The target is iron-regulated surface determinant protein A from Listeriaceae.

Target sequence: STLSDGIYTIPFVAKKANDDSNSSMQNYFNNPAWLKVKNGKKMVAMTVNDNKTVTALKTTLAGTLQDVKVVSEDKDANTRIVEFEVEDLNQPLAAHVNYEAPFNGSVYKGQADFRYVFDTAK

Starting nanobody, numbered sequentially along its chain: EVQLLESGGGLVQAGDSLRLSCAASGRIGSGTILGWFRQAPGKEREFVAAIGGTTGTWYYADSVKGRFTISRDNAKNTVYLQMNSLKPEDTAIYYCAAKREKKGVKVNTPNSWKYWGQGTQVTVSS

This is the structural model for those sequences.
Amino acid sequence: STLSDGIYTIPFVAKKANDDSNSSMQNYFNNPAWLKVKNGKKMVAMTVNDNKTVTALKTTLAGTLQDVKVVSEDKDANTRIVEFEVEDLNQPLAAHVNYEAPFNGSVYKGQADFRYVFDTAK
Amino acid sequence: EVQLLESGGGLVQAGDSLRLSCAASGRIGSGTILGWFRQAPGKEREFVAAIGGTTGTWYYADSVKGRFTISRDNAKNTVYLQMNSLKPEDTAIYYCAAKREKKGVKVNTPNSWKYWGQGTQVTVSS
């Protein structure tokens, strides 16, 4: 990494898992994300802007999907801030989401794979 | 051309709350980050919190996480800092600041911020 230790913003796009088209998951995250660099370790923080709908979020670390860390939650605003490590900002980051939505007096439950693609261009 | 004016500071006891306001005049575009810094006597100005453009993305310094909340009222061109569970170590002059978002430029250092308010004093007694 060429970035020194500090806090930055970093734009991103959510892409579908298996092609280069945008994922609708893009709409559930505020953009840009925050990036903290400390001793080469890169931590991304972002707001999930529909806390009720996005019930779980996982990102890949060392080849394994892991739950993101929840650093704050605001149930009144229906948001939470999550944090996860990114090993290489120049590579798409595989992610997994679980979601729930109301449907005909019941709850529709779903899941999807997608990728975060971070904008590291100067 | 962007002017920032803080208000809401004062003297309070430990455990109390205060809400700071920062009214902005002039153009604040979608790529503008608004934030709060503070400076205690004899110390360097330090980052407290920032809120990104129109998307409302937030970030807090570790020392205030969970106690302070930054928010923005776009209709009033105003950013707020709600400070709960105040401690004597929170005593400082609090500054509102603004900068354009730019990739690869640090947010948590005062030198990267272009526009500053005059500051409002917060004193927390034990």

All structures and effects on binding described here are computed, and none has been measured.

The first variant, T55W/T57N, alters two CDR2 residues of the starting nanobody, which serves as the template. Thr55 lies against target Asn30 and Asn31 and hydrogen-bonds to both, while Thr57 bonds to the backbone of target Pro32 and touches Trp34. The pair is predicted to be deleterious, and the template is unchanged. No reliable bound structure emerges, so new contacts cannot be described. Tryptophan may be too large for the space beside this target loop, but the two replacements cannot be judged separately.

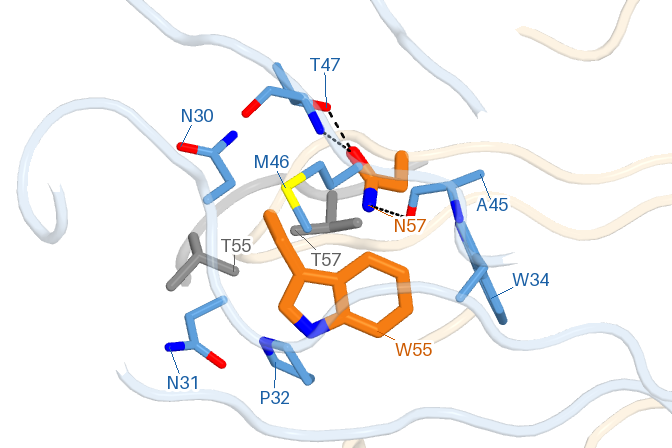
T55W/T57N near target Asn30, Asn31, Pro32 and Trp34, with old side chains in gray, new ones in orange and target residues in blue. Each close-up shows one of several predicted models, with close polar atoms joined by dashes; some don't hold up in repeat predictions, and the text doesn't count them.

T57S removes only a methyl group from the threonine that contacts target Pro32 and Trp34. The replacement is predicted to be beneficial and enters the template. Ser57 still rests on Trp34 and now hydrogen-bonds to it through its own backbone, giving up the bond to Pro32. Binder Gly56 also gains a backbone bond to target Asn30. A small, unbranched residue probably lets CDR2 settle more comfortably against this surface.

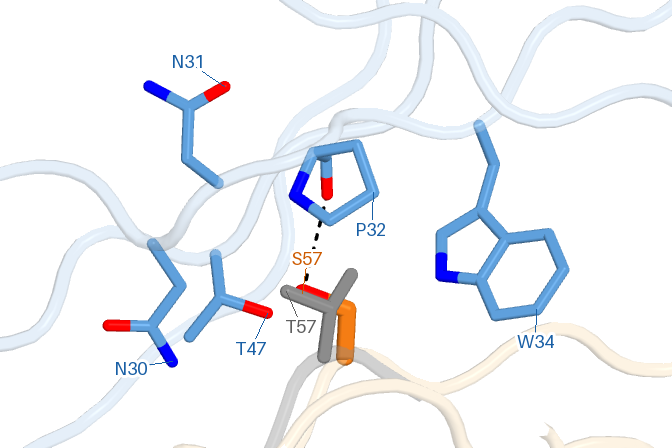
T57S with target Asn30, Pro32 and Trp34.

G104M adds a side chain in CDR3, where Gly104 only grazes target Leu3 and Tyr8. This too is predicted to be beneficial, and it is carried forward. Met104 nestles among target Leu3, Tyr8, Ile10, Thr120 and Lys122, and forms a main-chain hydrogen bond with Ala121. Binder Val105 gains a main-chain bond with target Thr9, although Gly56 and Glu101 lose bonds to Asn30 and Thr9, respectively. The likely reason for the gain is that a flexible, nonpolar side chain fills space between the two ends of the target chain that glycine leaves empty.

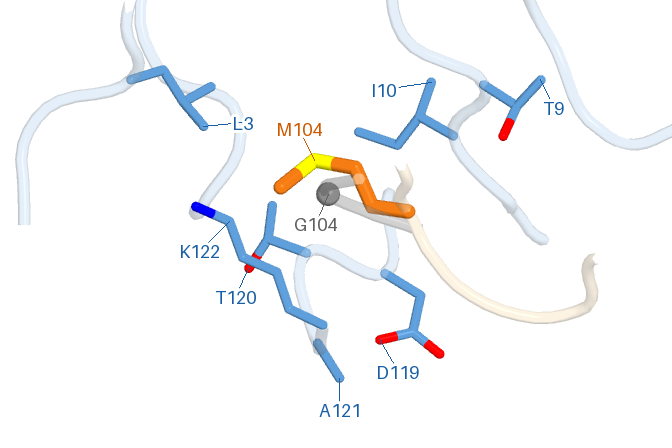
G104M with target Leu3, Ile10, Thr120, Ala121 and Lys122, the old binder laid onto the new pose.

K103G/V105I changes the residues on either side of Met104. In the template, Lys103 leans on target Ala121 and Lys122, and Val105 pairs with the backbone of target Thr9. The variant is predicted to be strongly beneficial and becomes the template. Gly103 makes only faint contact with Thr9, Pro11 and Ala121, while Ile105 keeps the pairing and adds further backbone hydrogen bonding to Thr9. Glycine may ease the turn of the loop and remove a positive charge from beside target Lys122, and isoleucine suits an extended strand. Either replacement, or both, could be responsible.

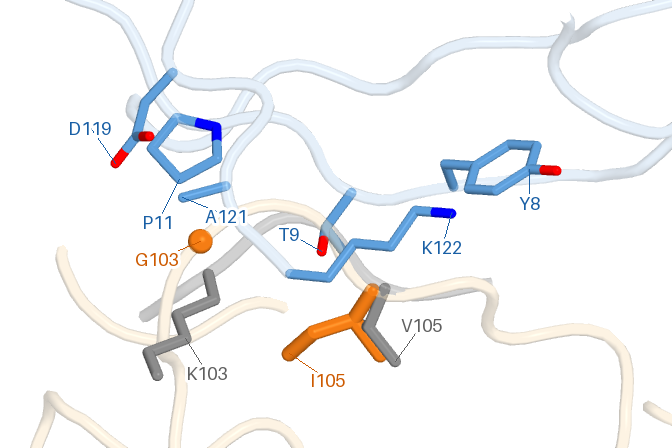
K103G/V105I with target Thr9, Pro11, Ala121 and Lys122.

W58S replaces a large CDR2 aromatic residue that, in the current template, scarcely reaches target Trp34. The change is predicted to be beneficial, so Ser58 is kept. Its backbone hydrogen-bonds to Trp34, and Ile33 of the binder's CDR1 comes into contact with the same residue. Removing a bulky ring that contributes little contact plausibly lets the loops close in on the target tryptophan.

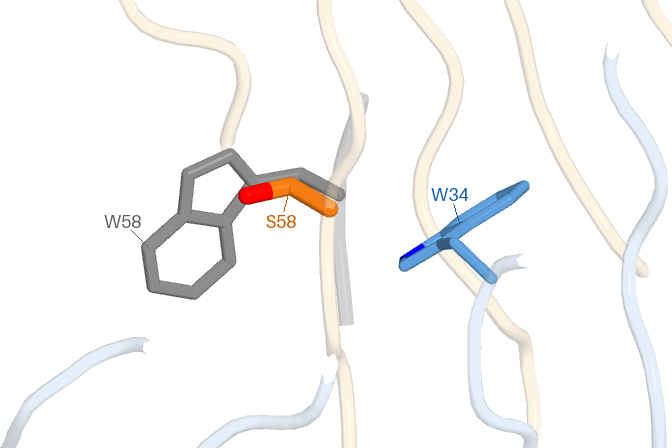
W58S with target Trp34.

E101N/K106Q removes two charges from CDR3. Glu101 rests on target Pro32, while Lys106 hydrogen-bonds to target Ser4 and the backbone of Asp5 and lies along Tyr8. The combination is predicted to be strongly deleterious and is dropped. Asn101 hardly reaches Thr9 or Pro32, Gln106 retains only the Tyr8 contact, and binder Ile33 leaves Trp34. Contacts are lost at both positions, so this variant alone does not show which loss matters.

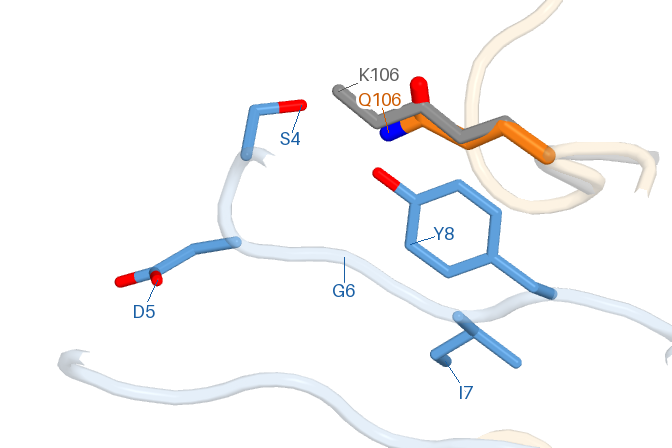
The K106Q replacement with target Ser4, Asp5 and Tyr8.

E101N alone changes the glutamate on target Pro32 and leaves Lys106 in place. It is also predicted to be strongly deleterious, and the template stands. Asn101 again sits at the edge of contact with Thr9 and Pro32. Binder Ile33 loses Trp34 and Ile105 loses its additional bond to Thr9, while Thr55 gains a backbone bond to Asn30. In this template, the shorter, uncharged residue seems to support the surrounding contacts less well. E101N is thus enough to account for the previous result, leaving the effect of K106Q unknown.

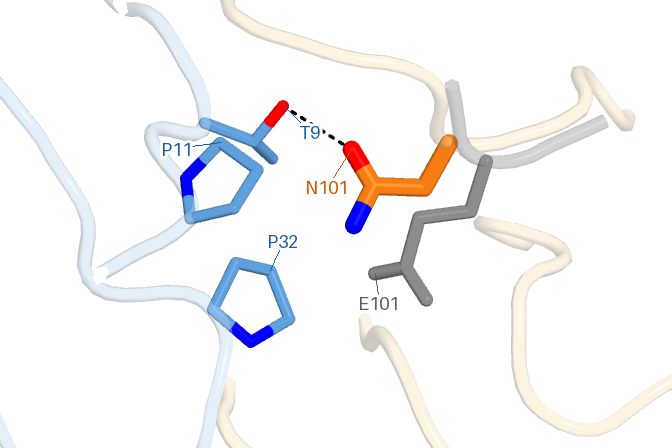
E101N with target Thr9, Pro11 and Pro32.

N108S/T109S lies further along CDR3. Asn108 touches target Gly6 and Ile7 and hydrogen-bonds to the Ile7 backbone, whereas Thr109 has no lasting target contact. This variant is predicted to be beneficial, and both serines join the template. Ser108 preserves the asparagine's contacts and adds a main-chain bond with Ile7, while Ser109 stays clear of the target. The smaller side chain at 108 may allow closer strand pairing, although an indirect contribution from 109 cannot be excluded.

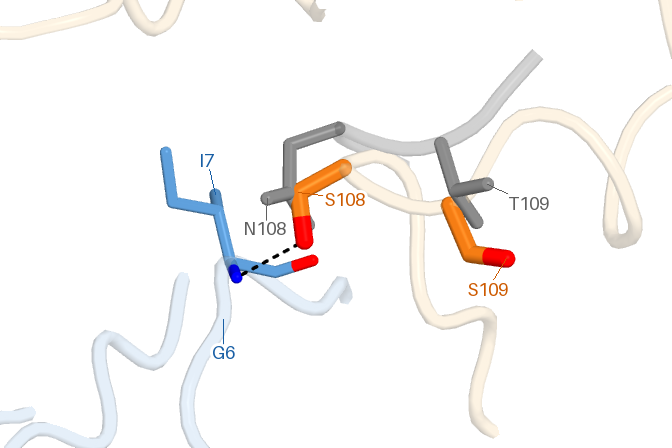
N108S/T109S with target Gly6 and Ile7.

A50E/Y59M alters two CDR2 residues that contact target Trp34, of which Tyr59 also covers Ile7. The result is predicted to be strongly deleterious, and neither replacement is kept. Glu50 hydrogen-bonds to Trp34, and Met59 touches Trp34 but no longer Ile7. The salt bridge from binder framework Asp62 to target Lys36 disappears, as do the Met104 contact with Leu3 and the additional Ile105 bond to Thr9. Placing a carboxylate in a nonpolar patch could be costly, as could losing the ring that spans Ile7 and Trp34. The variant does not distinguish these explanations.

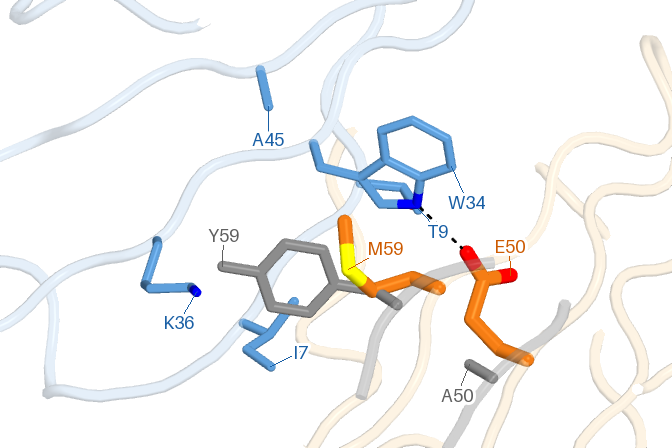
A50E/Y59M with target Ile7, Trp34 and Lys36.

K106F puts an aromatic ring in place of the lysine that bonds to target Ser4 and Asp5 and touches Tyr8. The effect is predicted to be neutral, so the template keeps lysine. Phe106 lies across Ser4, Asp5, Gly6 and Tyr8 without those hydrogen bonds. Binder Val107 trades its contact with Trp34 for one with Tyr8, Glu101 leaves Pro32, and Ile105 loses its additional bond to Thr9. Broader packing appears to offset the losses, suggesting that a positive charge is not essential here.

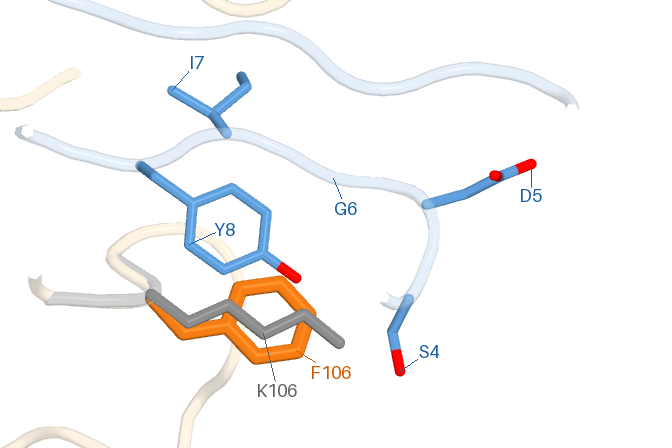
K106F with target Ser4, Asp5, Gly6 and Tyr8.

L34I/G52P combines a replacement at binder Leu34, a CDR1 residue with no stable target contact, with one at Gly52 in CDR2, which just brushes target Trp34. Together they are predicted to be neutral and are not adopted. Ile34 remains off the interface, Pro52 presses on Trp34, and binder Thr54 and Thr55 gain hydrogen bonds to the backbone of target Asn31. However, Ala50 loses Trp34 and Glu101 loses Pro32, so the gains and losses may simply cancel.

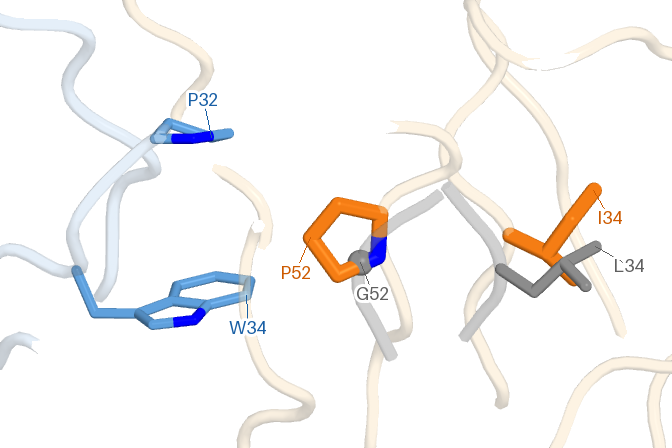
L34I/G52P with target Pro32 and Trp34.

I28G removes a CDR1 side chain that makes no persistent contact with the target. It is predicted to be neutral, and Ile28 stays. Gly28 makes no steady contact either, consistent with this part of the loop lying outside the interface.

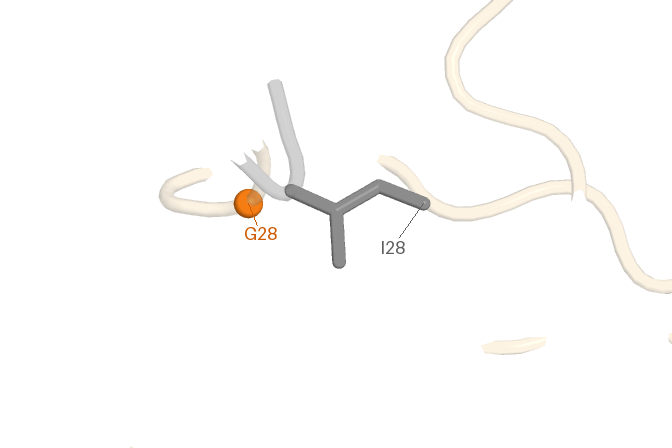
I28G, with no target residue close enough to be drawn.

G52P/E101N changes the glycine that brushes target Trp34 along with the glutamate on target Pro32. The pair is predicted to be neutral, leaving the template as it is. Asn101 again has little contact with Pro32, but Pro52 now touches both Pro32 and Trp34. Binder Ser57 gains hydrogen bonds to Trp34 and Thr47, while Thr55 loses Asn30 and Met104 loses Leu3. Proline may supply the Pro32 contact that asparagine gives up, which would explain why the earlier penalty is absent. This is uncertain, because the template has also acquired N108S/T109S since E101N was tried alone.

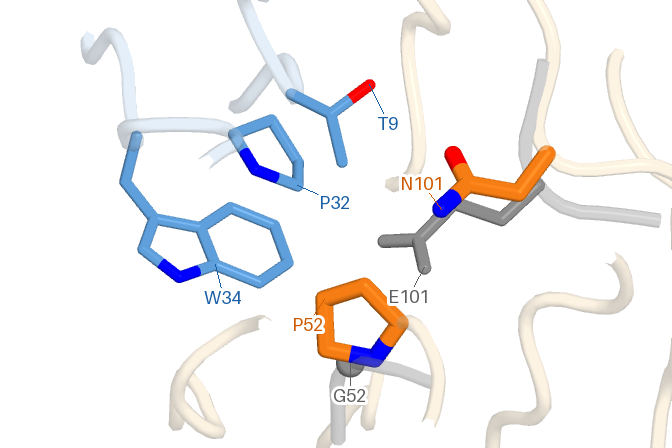
G52P/E101N with target Thr9, Pro32 and Trp34.

G29L adds a nonpolar side chain at a CDR1 glycine that has no regular target contact. This replacement is predicted to be neutral and is left out. Leu29 finds no steady partner on the target, so its added surface probably goes unused.

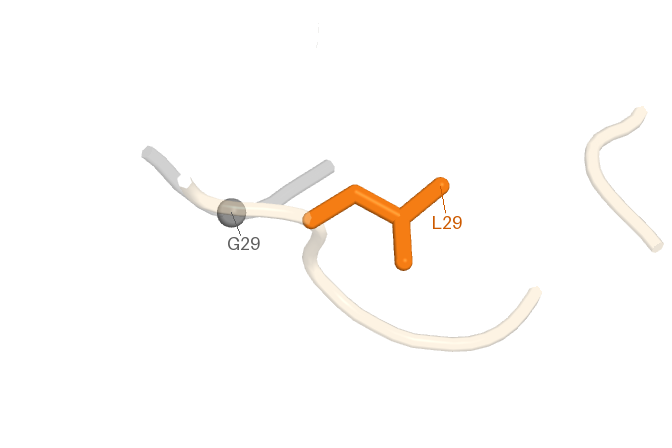
G29L, with no target residue close enough to be drawn.

P110A replaces a CDR3 proline that also lacks a stable target contact. The change is predicted to be neutral, and the template retains Pro110. Ala110 likewise stays off the target, and the proline's rigidity appears unnecessary for positioning the preceding strand.

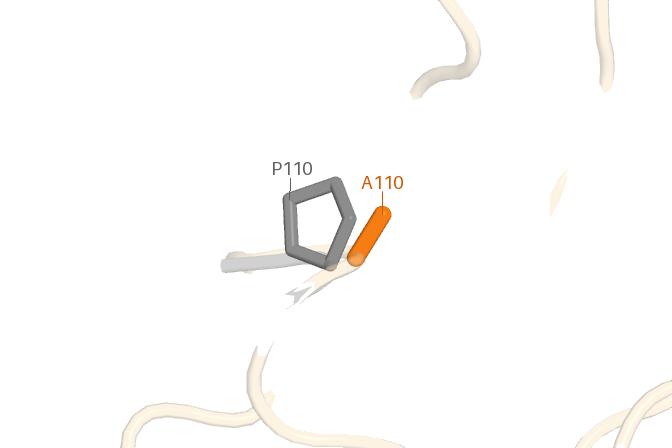
P110A, with no target residue close enough to be drawn.

The best design overall carries T57S/W58S/K103G/G104M/V105I/N108S/T109S. It is predicted to bind far better than the starting nanobody, with a confidently modelled interface.

Final sequence: EVQLLESGGGLVQAGDSLRLSCAASGRIGSGTILGWFRQAPGKEREFVAAIGGTTGSSYYADSVKGRFTISRDNAKNTVYLQMNSLKPEDTAIYYCAAKREKGMIKVSSPNSWKYWGQGTQVTVSS

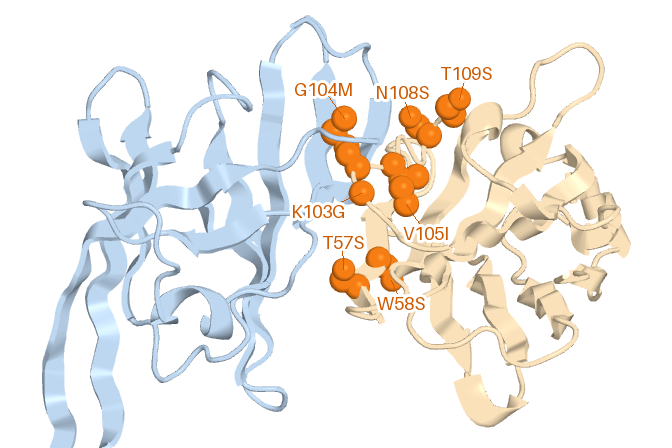
The final complex, with the target in pale blue, the binder in pale orange and side chains that differ from the start as orange spheres.

For this target, the predictions favor a CDR3 that pairs its backbone with the strand containing Ile7 and Thr9, through binder Ile105, Val107 and a small Ser108. They favor a flexible, nonpolar side chain at 104, reaching target Leu3, Tyr8 and Ile10, with glycine at 103 in the best combination. Position 106 can meet the target's Ser4 to Tyr8 stretch with either lysine's hydrogen bonds or phenylalanine's packing.

Around target Trp34, the predictions favor small serines at binder 57 and 58 and nonpolar contact from Ile33, Ala50, Tyr59 and Val107. Binder Phe47 and Tyr59 cover target Ile7, and Asp62 pairs with target Lys36. Glu101 is best retained against target Pro32, since asparagine is tolerated only in the variant that also has Pro52. The combinations to avoid are T55W/T57N, which puts bulk beside the Asn30 loop, and A50E/Y59M, which adds charge and removes a ring at the nonpolar patch. The replacements tried at binder 28, 29 and 110, away from the target, offer no predicted gain.